Biochemist: How does a small helical binder hold on to a surface where greasy side chains lie among acids, bases and amides? Covering the first kind risks taking water away from the rest. Our target is an ECF-subfamily RNA polymerase sigma-70 factor from Sediminitomix flava, and the minibinder has 63 residues.

Target: MYFFSNENNSIIVKQDTITNEFLDLLEKHQGIVHKVCRIYERAEEDRKDLFQQIICNAWQGYQRFRKDAQFSTWLHKVALNTALSYKRKTEHQASTKQMDSLDKVYHIAEKGQEPMPYEDLYSAIAQLNKVEKAIIFLYLEDKSYQDIAEITGITEGNLRVKLNRIRKKLKLILETS

Starting binder: DDDDDEKEKLRKIFRSLLKAMLQVQELIKKNPGNEEAKELLRLLGYLLYDILSKFYYFSRKKN

Structural biologist: The complexes are models, so every structure and binding outcome here is a prediction. Two binder helices face the target, and each mutant is compared with the parent, the best design so far.

Biochemist: In helix 2, Phe55 rests on target Glu27 and Tyr56 grazes Gln30. Does F55L+Y56M cost us anything in binding?

Structural biologist: No, predicted binding holds, and the parent stays. Leu55 reaches target Leu23 as well as Glu27, and Met56 lies against Gln30. Aliphatic side chains seem adequate here.

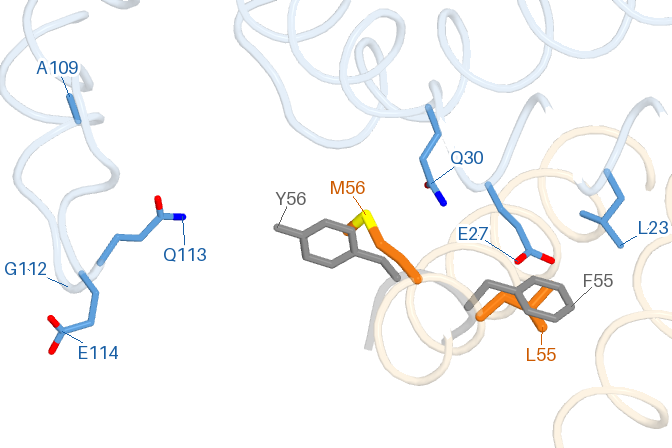
F55L+Y56M near target Leu23, Glu27 and Gln30, with old side chains gray, new ones orange and target residues blue. Throughout, dashed lines are the polar contacts of just the one model drawn; the text counts only contacts that most of the models share.

Biochemist: Arg11 in helix 1 forms salt bridges with target Asp24 and Glu27. Would R11A help or hurt?

Structural biologist: Neither, in the prediction. Ala11 hardly reaches Glu27, the pose shifts, and binder Leu48 picks up target Phe51. Those exposed salt bridges may be worth little, since water competes for the charges.

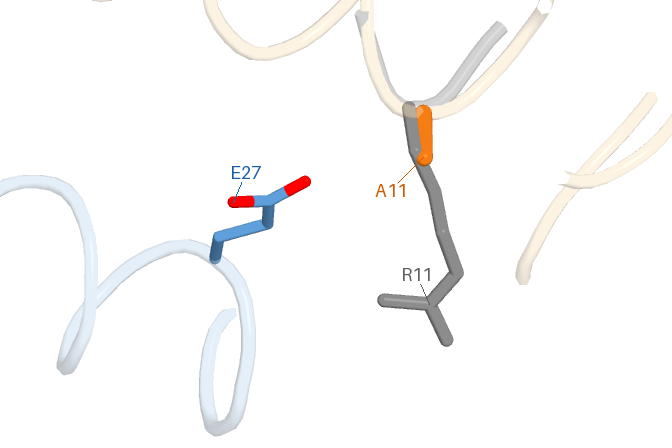
R11A beside target Glu27, with the old binder superimposed on the new pose.

Biochemist: Arg15, a turn along, hydrogen-bonds to target Asn20. Can you tell me whether R15Y damages the interface?

Structural biologist: No, modelled binding likely holds. Tyr15 settles on target Leu23, perhaps trading a polar contact for a nonpolar one of similar value.

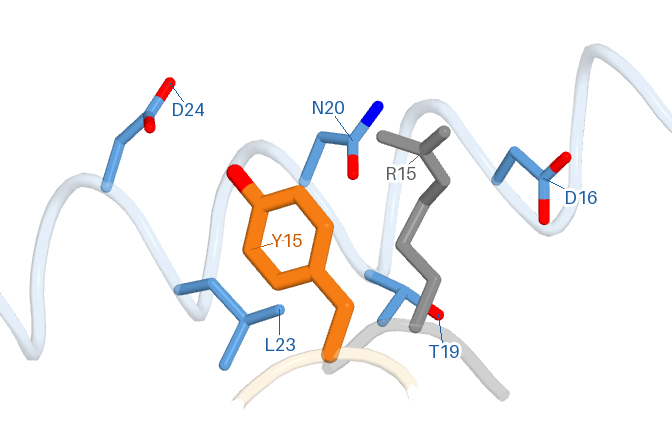
R15Y with target Asn20, Leu23 and Asp24.

Biochemist: In helix 2, Leu41 touches target Cys56, and Leu52 touches Gln30 and Phe51. Hypothetically, would L41W+L52Y make binding worse or better?

Structural biologist: Neither, as computed. Trp41 adds a backbone hydrogen bond with target Gln52, while Tyr52 bonds to the Gln30 backbone and reaches Val33 and His34. But the pose shifts, binder Tyr49 leaves His34 and Phe55 leaves Glu27, which may cancel the gains.

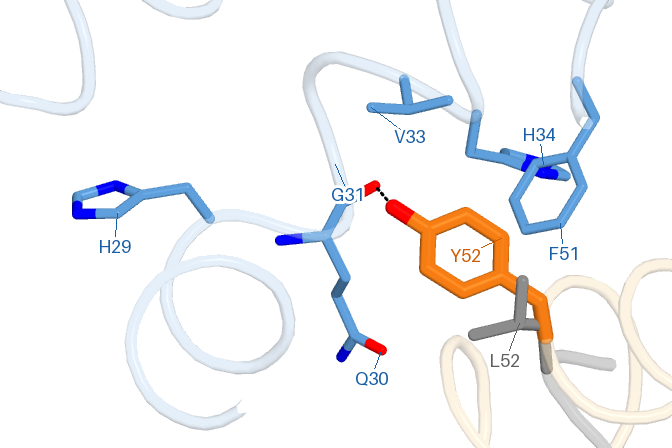
L52Y among target Gln30, Val33, His34 and Phe51, with the old binder superimposed on the new pose.

Biochemist: In helix 1, Leu22 lies on target Trp59 and Lys29 brushes Gln60. Is binding worse or better with L22G+K29R?

Structural biologist: It is predicted to be unchanged. Neither new residue keeps a steady contact, though binder Leu52 gains target Ile55. Glycine removes packing and usually weakens a helix, so the contacts don't readily explain this tolerance.

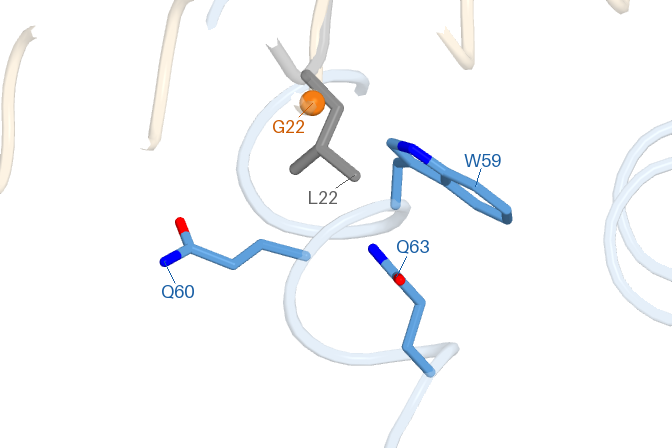
L22G near target Trp59, Gln60 and Gln63.

Biochemist: Asp50 in helix 2 has no steady target partner. Does D50F cost us anything?

Structural biologist: No cost is predicted, and no gain. Phe50 finds no partner either, although binder Leu18 and Met21 gain contacts with target Trp59 and Cys56. The ring apparently has nothing to bury itself against.

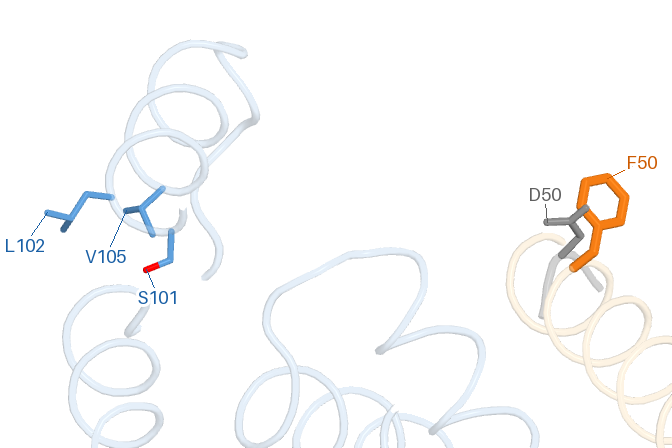
D50F with target Ser101, Leu102 and Val105.

Biochemist: Binder Tyr49 sits against target His34 and Phe51, and Tyr56 skims Gln30. Would Y49Q+Y56W help or hurt?

Structural biologist: Neither, really, in the model. The pose shifts, Gln49 keeps Phe51 and bonds to the backbone of target Lys48, and Trp56 hydrogen-bonds to Gln30. These may offset the lost His34 contact.

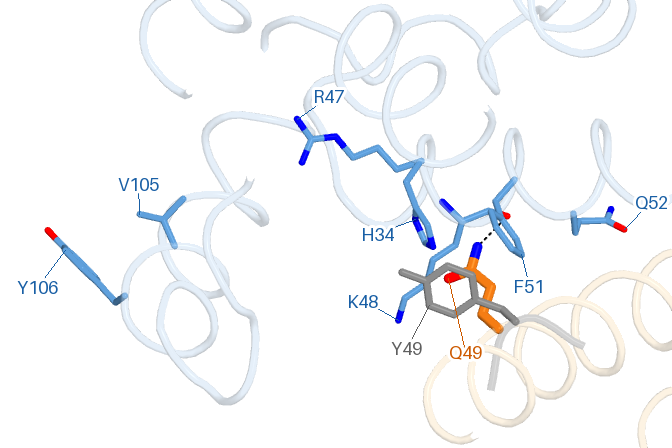
Y49Q among target His34, Lys48 and Phe51.

Biochemist: Lys7, early in helix 1, only just reaches target Glu27. Does K7R damage the interface?

Structural biologist: No, predicted binding stays level. Arg7 makes a salt bridge with Glu27, but an extra charge pair here seems to add little. The starting design remains the parent.

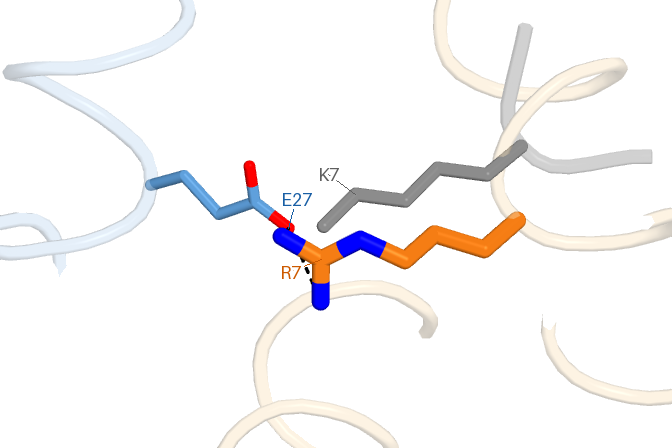
K7R beside target Glu27.

Biochemist: Lys19 in helix 1 pairs with target Asp16, and Ser53 in helix 2 grazes Gln30. Would K19R+S53K make a worse binder or a better one?

Structural biologist: Better, by prediction, and it becomes the parent. Arg19 keeps the Asp16 bridge, Lys53 forms one with target Glu44, and binder Leu48 gains Phe51. The new charge pair could anchor helix 2, but the two edits can't be separated.

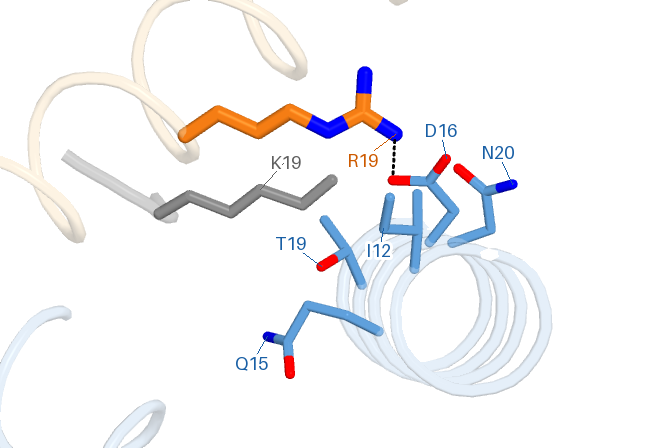
K19R near target Asp16, Thr19 and Asn20.

Biochemist: Binder Arg15 now touches target Asn20 and Leu23. Tyr49 contacts target His34, Lys48 and Phe51 and hydrogen-bonds to Glu44. Is binding worse or better with R15F+Y49S?

Structural biologist: Predicted to be worse, so the parent stays. The model can't place this mutant reliably, leaving its contacts unknown. Tyr15 and Gln49 are tolerated in earlier mutants, so perhaps serine is too short to cover Phe51, though either edit could be responsible.

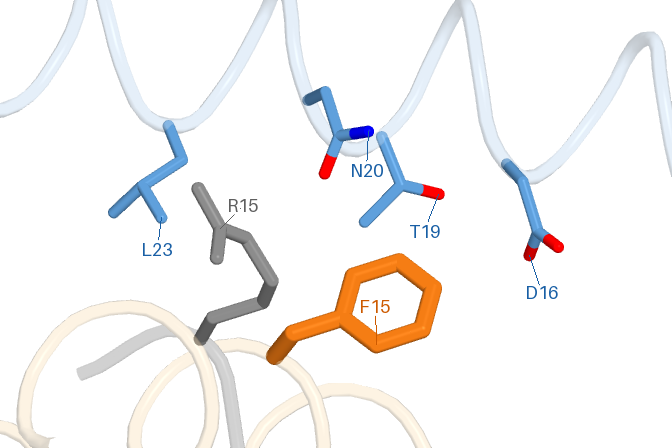
R15F with target Thr19, Asn20 and Leu23.

Biochemist: Leu48 in helix 2 nestles against target Phe51 and Ile55. Does L48F cost us anything?

Structural biologist: Yes, predicted binding drops, and we keep leucine. Phe48 retains Phe51 but loses Ile55. A flat, rigid ring probably fits between them less well than a branched chain.

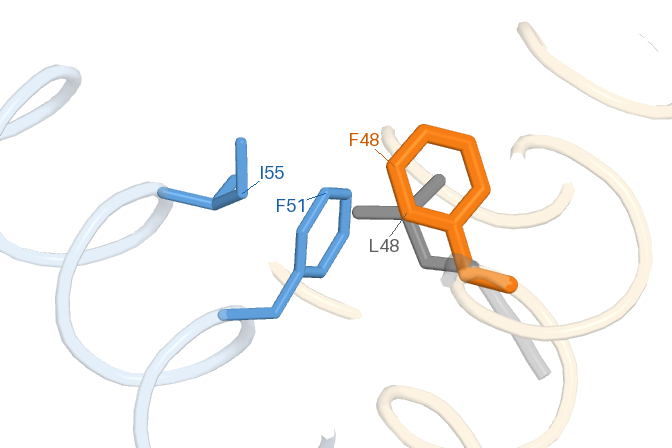
L48F beside target Phe51 and Ile55.

Biochemist: Binder Arg11 still bridges target Asp24 and Glu27, while Tyr57 in helix 2 has no steady contact. Would R11N+Y57I help or hurt?

Structural biologist: Help, the model says, and both edits go forward. Asn11 hydrogen-bonds to Glu27, Ile57 brushes target Glu114, and binder Tyr56 gains Met116 in the same target loop. Binder Arg19 loses Asp16, and Tyr49 loses His34. A short polar residue may suit Glu27, or the loop packing may matter more.

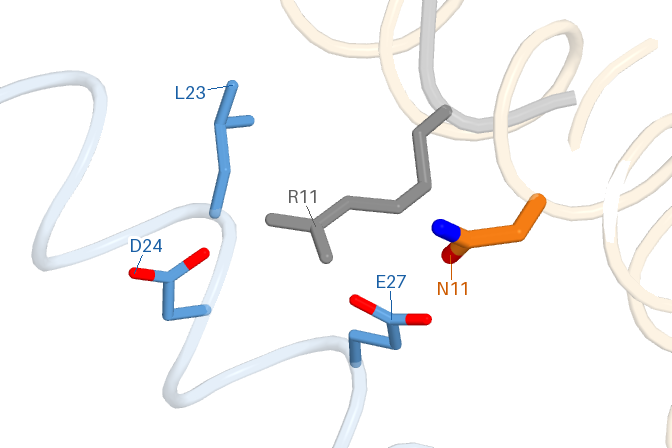
R11N near target Leu23, Asp24 and Glu27.

Biochemist: That Asn11 both bonds to and leans on target Glu27. Can you say whether N11S damages the interface?

Structural biologist: No, it likely benefits predicted binding, making this the parent. Ser11 keeps the hydrogen bond, and binder Leu52 gains target His34, although Tyr49 lets go of Glu44. Since alanine gives no gain earlier, I suspect the advantage is small size combined with a hydrogen bond.

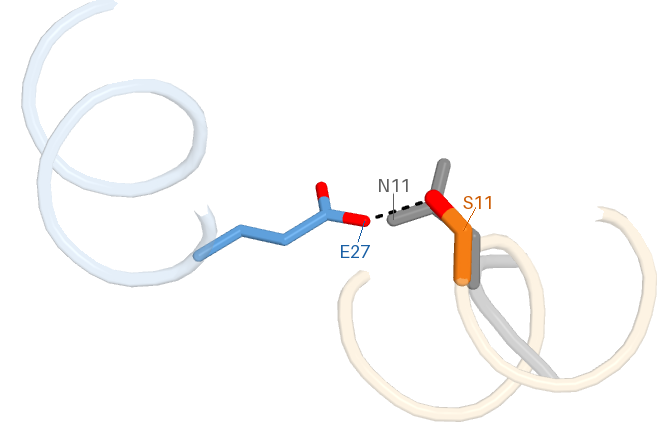
N11S beside target Glu27.

Biochemist: Binder Leu52 now touches target Gln30, His34 and Phe51. Hypothetically, is L52V worse or better?

Structural biologist: Better, as modelled, and it is carried forward. Val52 keeps those partners, while binder Phe14 gains target Leu26, Leu18 gains target Phe22, and Tyr49 regains its Glu44 bond. The shorter side chain may let both helices seat more snugly, whereas the earlier mutant with tyrosine here shifts the pose without benefit.

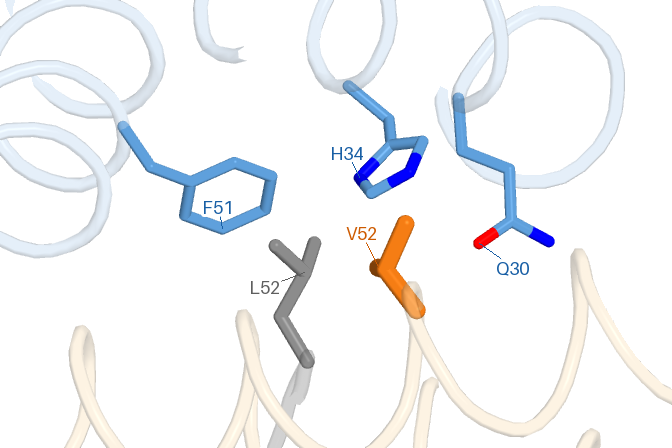
L52V among target Gln30, His34 and Phe51.

Biochemist: In helix 1, Glu6 has no steady contact, and Glu26 hydrogen-bonds to target Trp59 and Gln63. Is binding worse or better with E6K+E26D?

Structural biologist: Neither; the prediction is about the same, so the parent stays. Lys6 remains free, and the shorter Asp26 keeps only Trp59. The Gln63 bond looks dispensable.

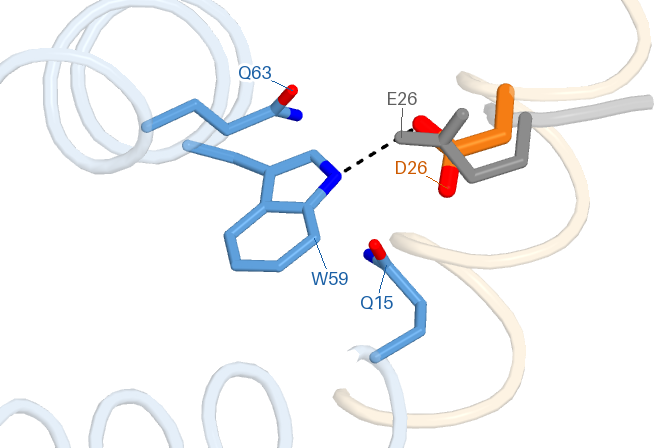
E26D with target Gln15, Trp59 and Gln63.

Biochemist: The parent's Glu26 has both those bonds, and Arg60, in the loop after helix 2, rests on target Pro117. Does E26F+R60K cost us anything?

Structural biologist: No, computed binding holds. Phe26 has no steady partner and binder Gln25 leaves Trp59, so this polar edge probably contributes little. Lys60 still lies on Pro117, as another long side chain reasonably could.

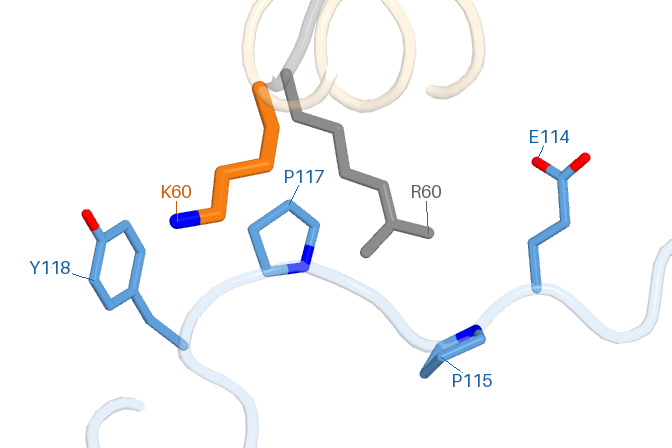
R60K near target Glu114, Pro115 and Pro117.

Biochemist: Gly45 in helix 2 makes only glancing contact with target Phe51 and Gln52. Would G45A help or hurt?

Structural biologist: Neither is predicted. The methyl meets Gln52 and binder Arg42 pairs with target Asp49, but binder Arg15, Gln25 and Tyr49 each give up a contact. The changes seem to balance.

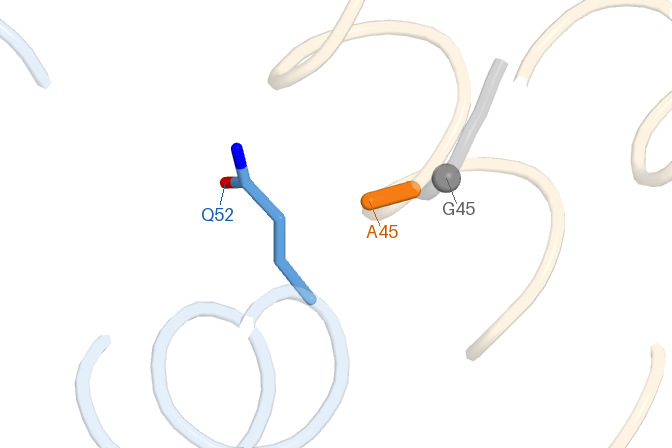
G45A beside target Gln52.

Biochemist: Binder Leu22 covers target Phe22 and Trp59, beside Glu26 and its bonds to Trp59 and Gln63. Does L22V+E26R damage the interface?

Structural biologist: No, it likely holds in the model, and the parent stays. Val22 keeps Trp59 and swaps Phe22 for target Thr19, while Arg26 bonds to target Gln15 and Thr19. Alternative partners may explain why even reversing the charge is tolerated.

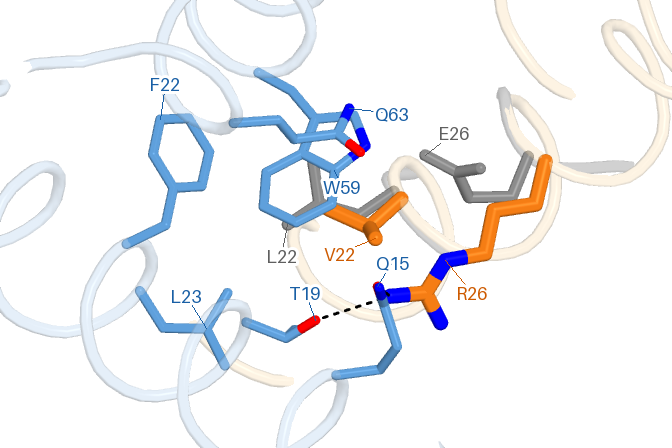
L22V+E26R among target Gln15, Thr19, Phe22, Trp59 and Gln63.

Biochemist: Phe14 in helix 1 lies across target Leu26, Glu27 and Gln30, and binder Leu41 touches Cys56. Would F14Y+L41Q make the binder worse or better?

Structural biologist: Worse, by prediction. Tyr14 bonds to Gln30 but loses Leu26, while Gln41 keeps Cys56 and bonds to target Gln52. Binder Arg15, Leu18 and Leu48 also lose target Leu23, Phe22 and Phe51, respectively. The new hydrogen bonds probably fail to repay the lost nonpolar packing, though neither edit can be blamed alone.

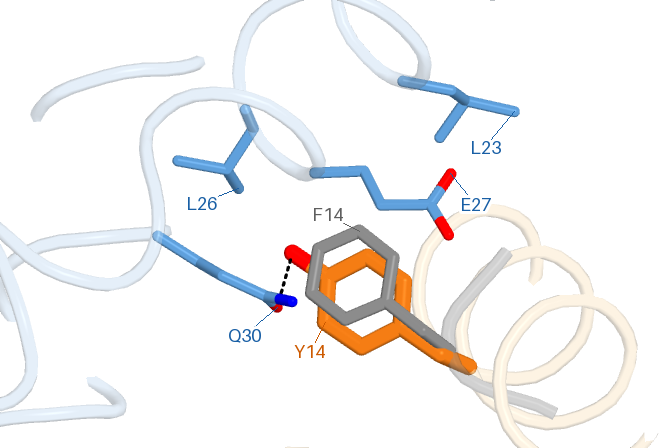
F14Y among target Leu23, Leu26, Glu27 and Gln30.

Biochemist: Which design comes out best overall?

Structural biologist: The one carrying R11S+K19R+L52V+S53K+Y57I. Its predicted binding is far better than the start's, with a confidently modelled interface.

Final binder: DDDDDEKEKLSKIFRSLLRAMLQVQELIKKNPGNEEAKELLRLLGYLLYDIVKKFYIFSRKKN

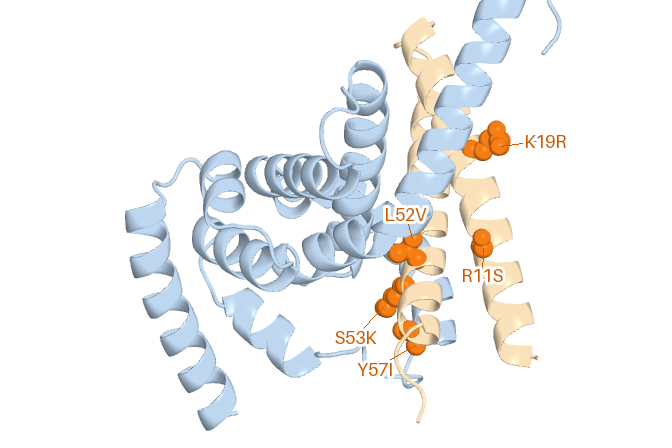
The final complex, with the target pale blue, the binder pale orange and side chains that differ from the start as orange spheres.

Biochemist: So what does this target want from a binder?

Structural biologist: The predictions favor a closely fitted nonpolar center. On helix 1, Phe14 and Leu18 cover the target's Phe22, Leu23 and Leu26 patch. On helix 2, Leu48, Tyr49 and Val52 gather around target Phe51, with leucine preferred to phenylalanine at 48 and valine to leucine at 52.

Around that center, they favor a small hydrogen-bonding residue at binder position 11, facing target Glu27. Binder Lys53 against target Glu44, Arg19 against Asn20 and Ile57 belong to the best design too, but each arrives in a paired edit. Binder positions 22 and 26 tolerate varied side chains.

They argue against a phenylalanine ring at 48 and, less certainly, against pairing Phe15 with a tiny residue at 49 or adding polar groups at 14 and 41 together. Above all, they disfavor gaining hydrogen bonds at the expense of the central packing.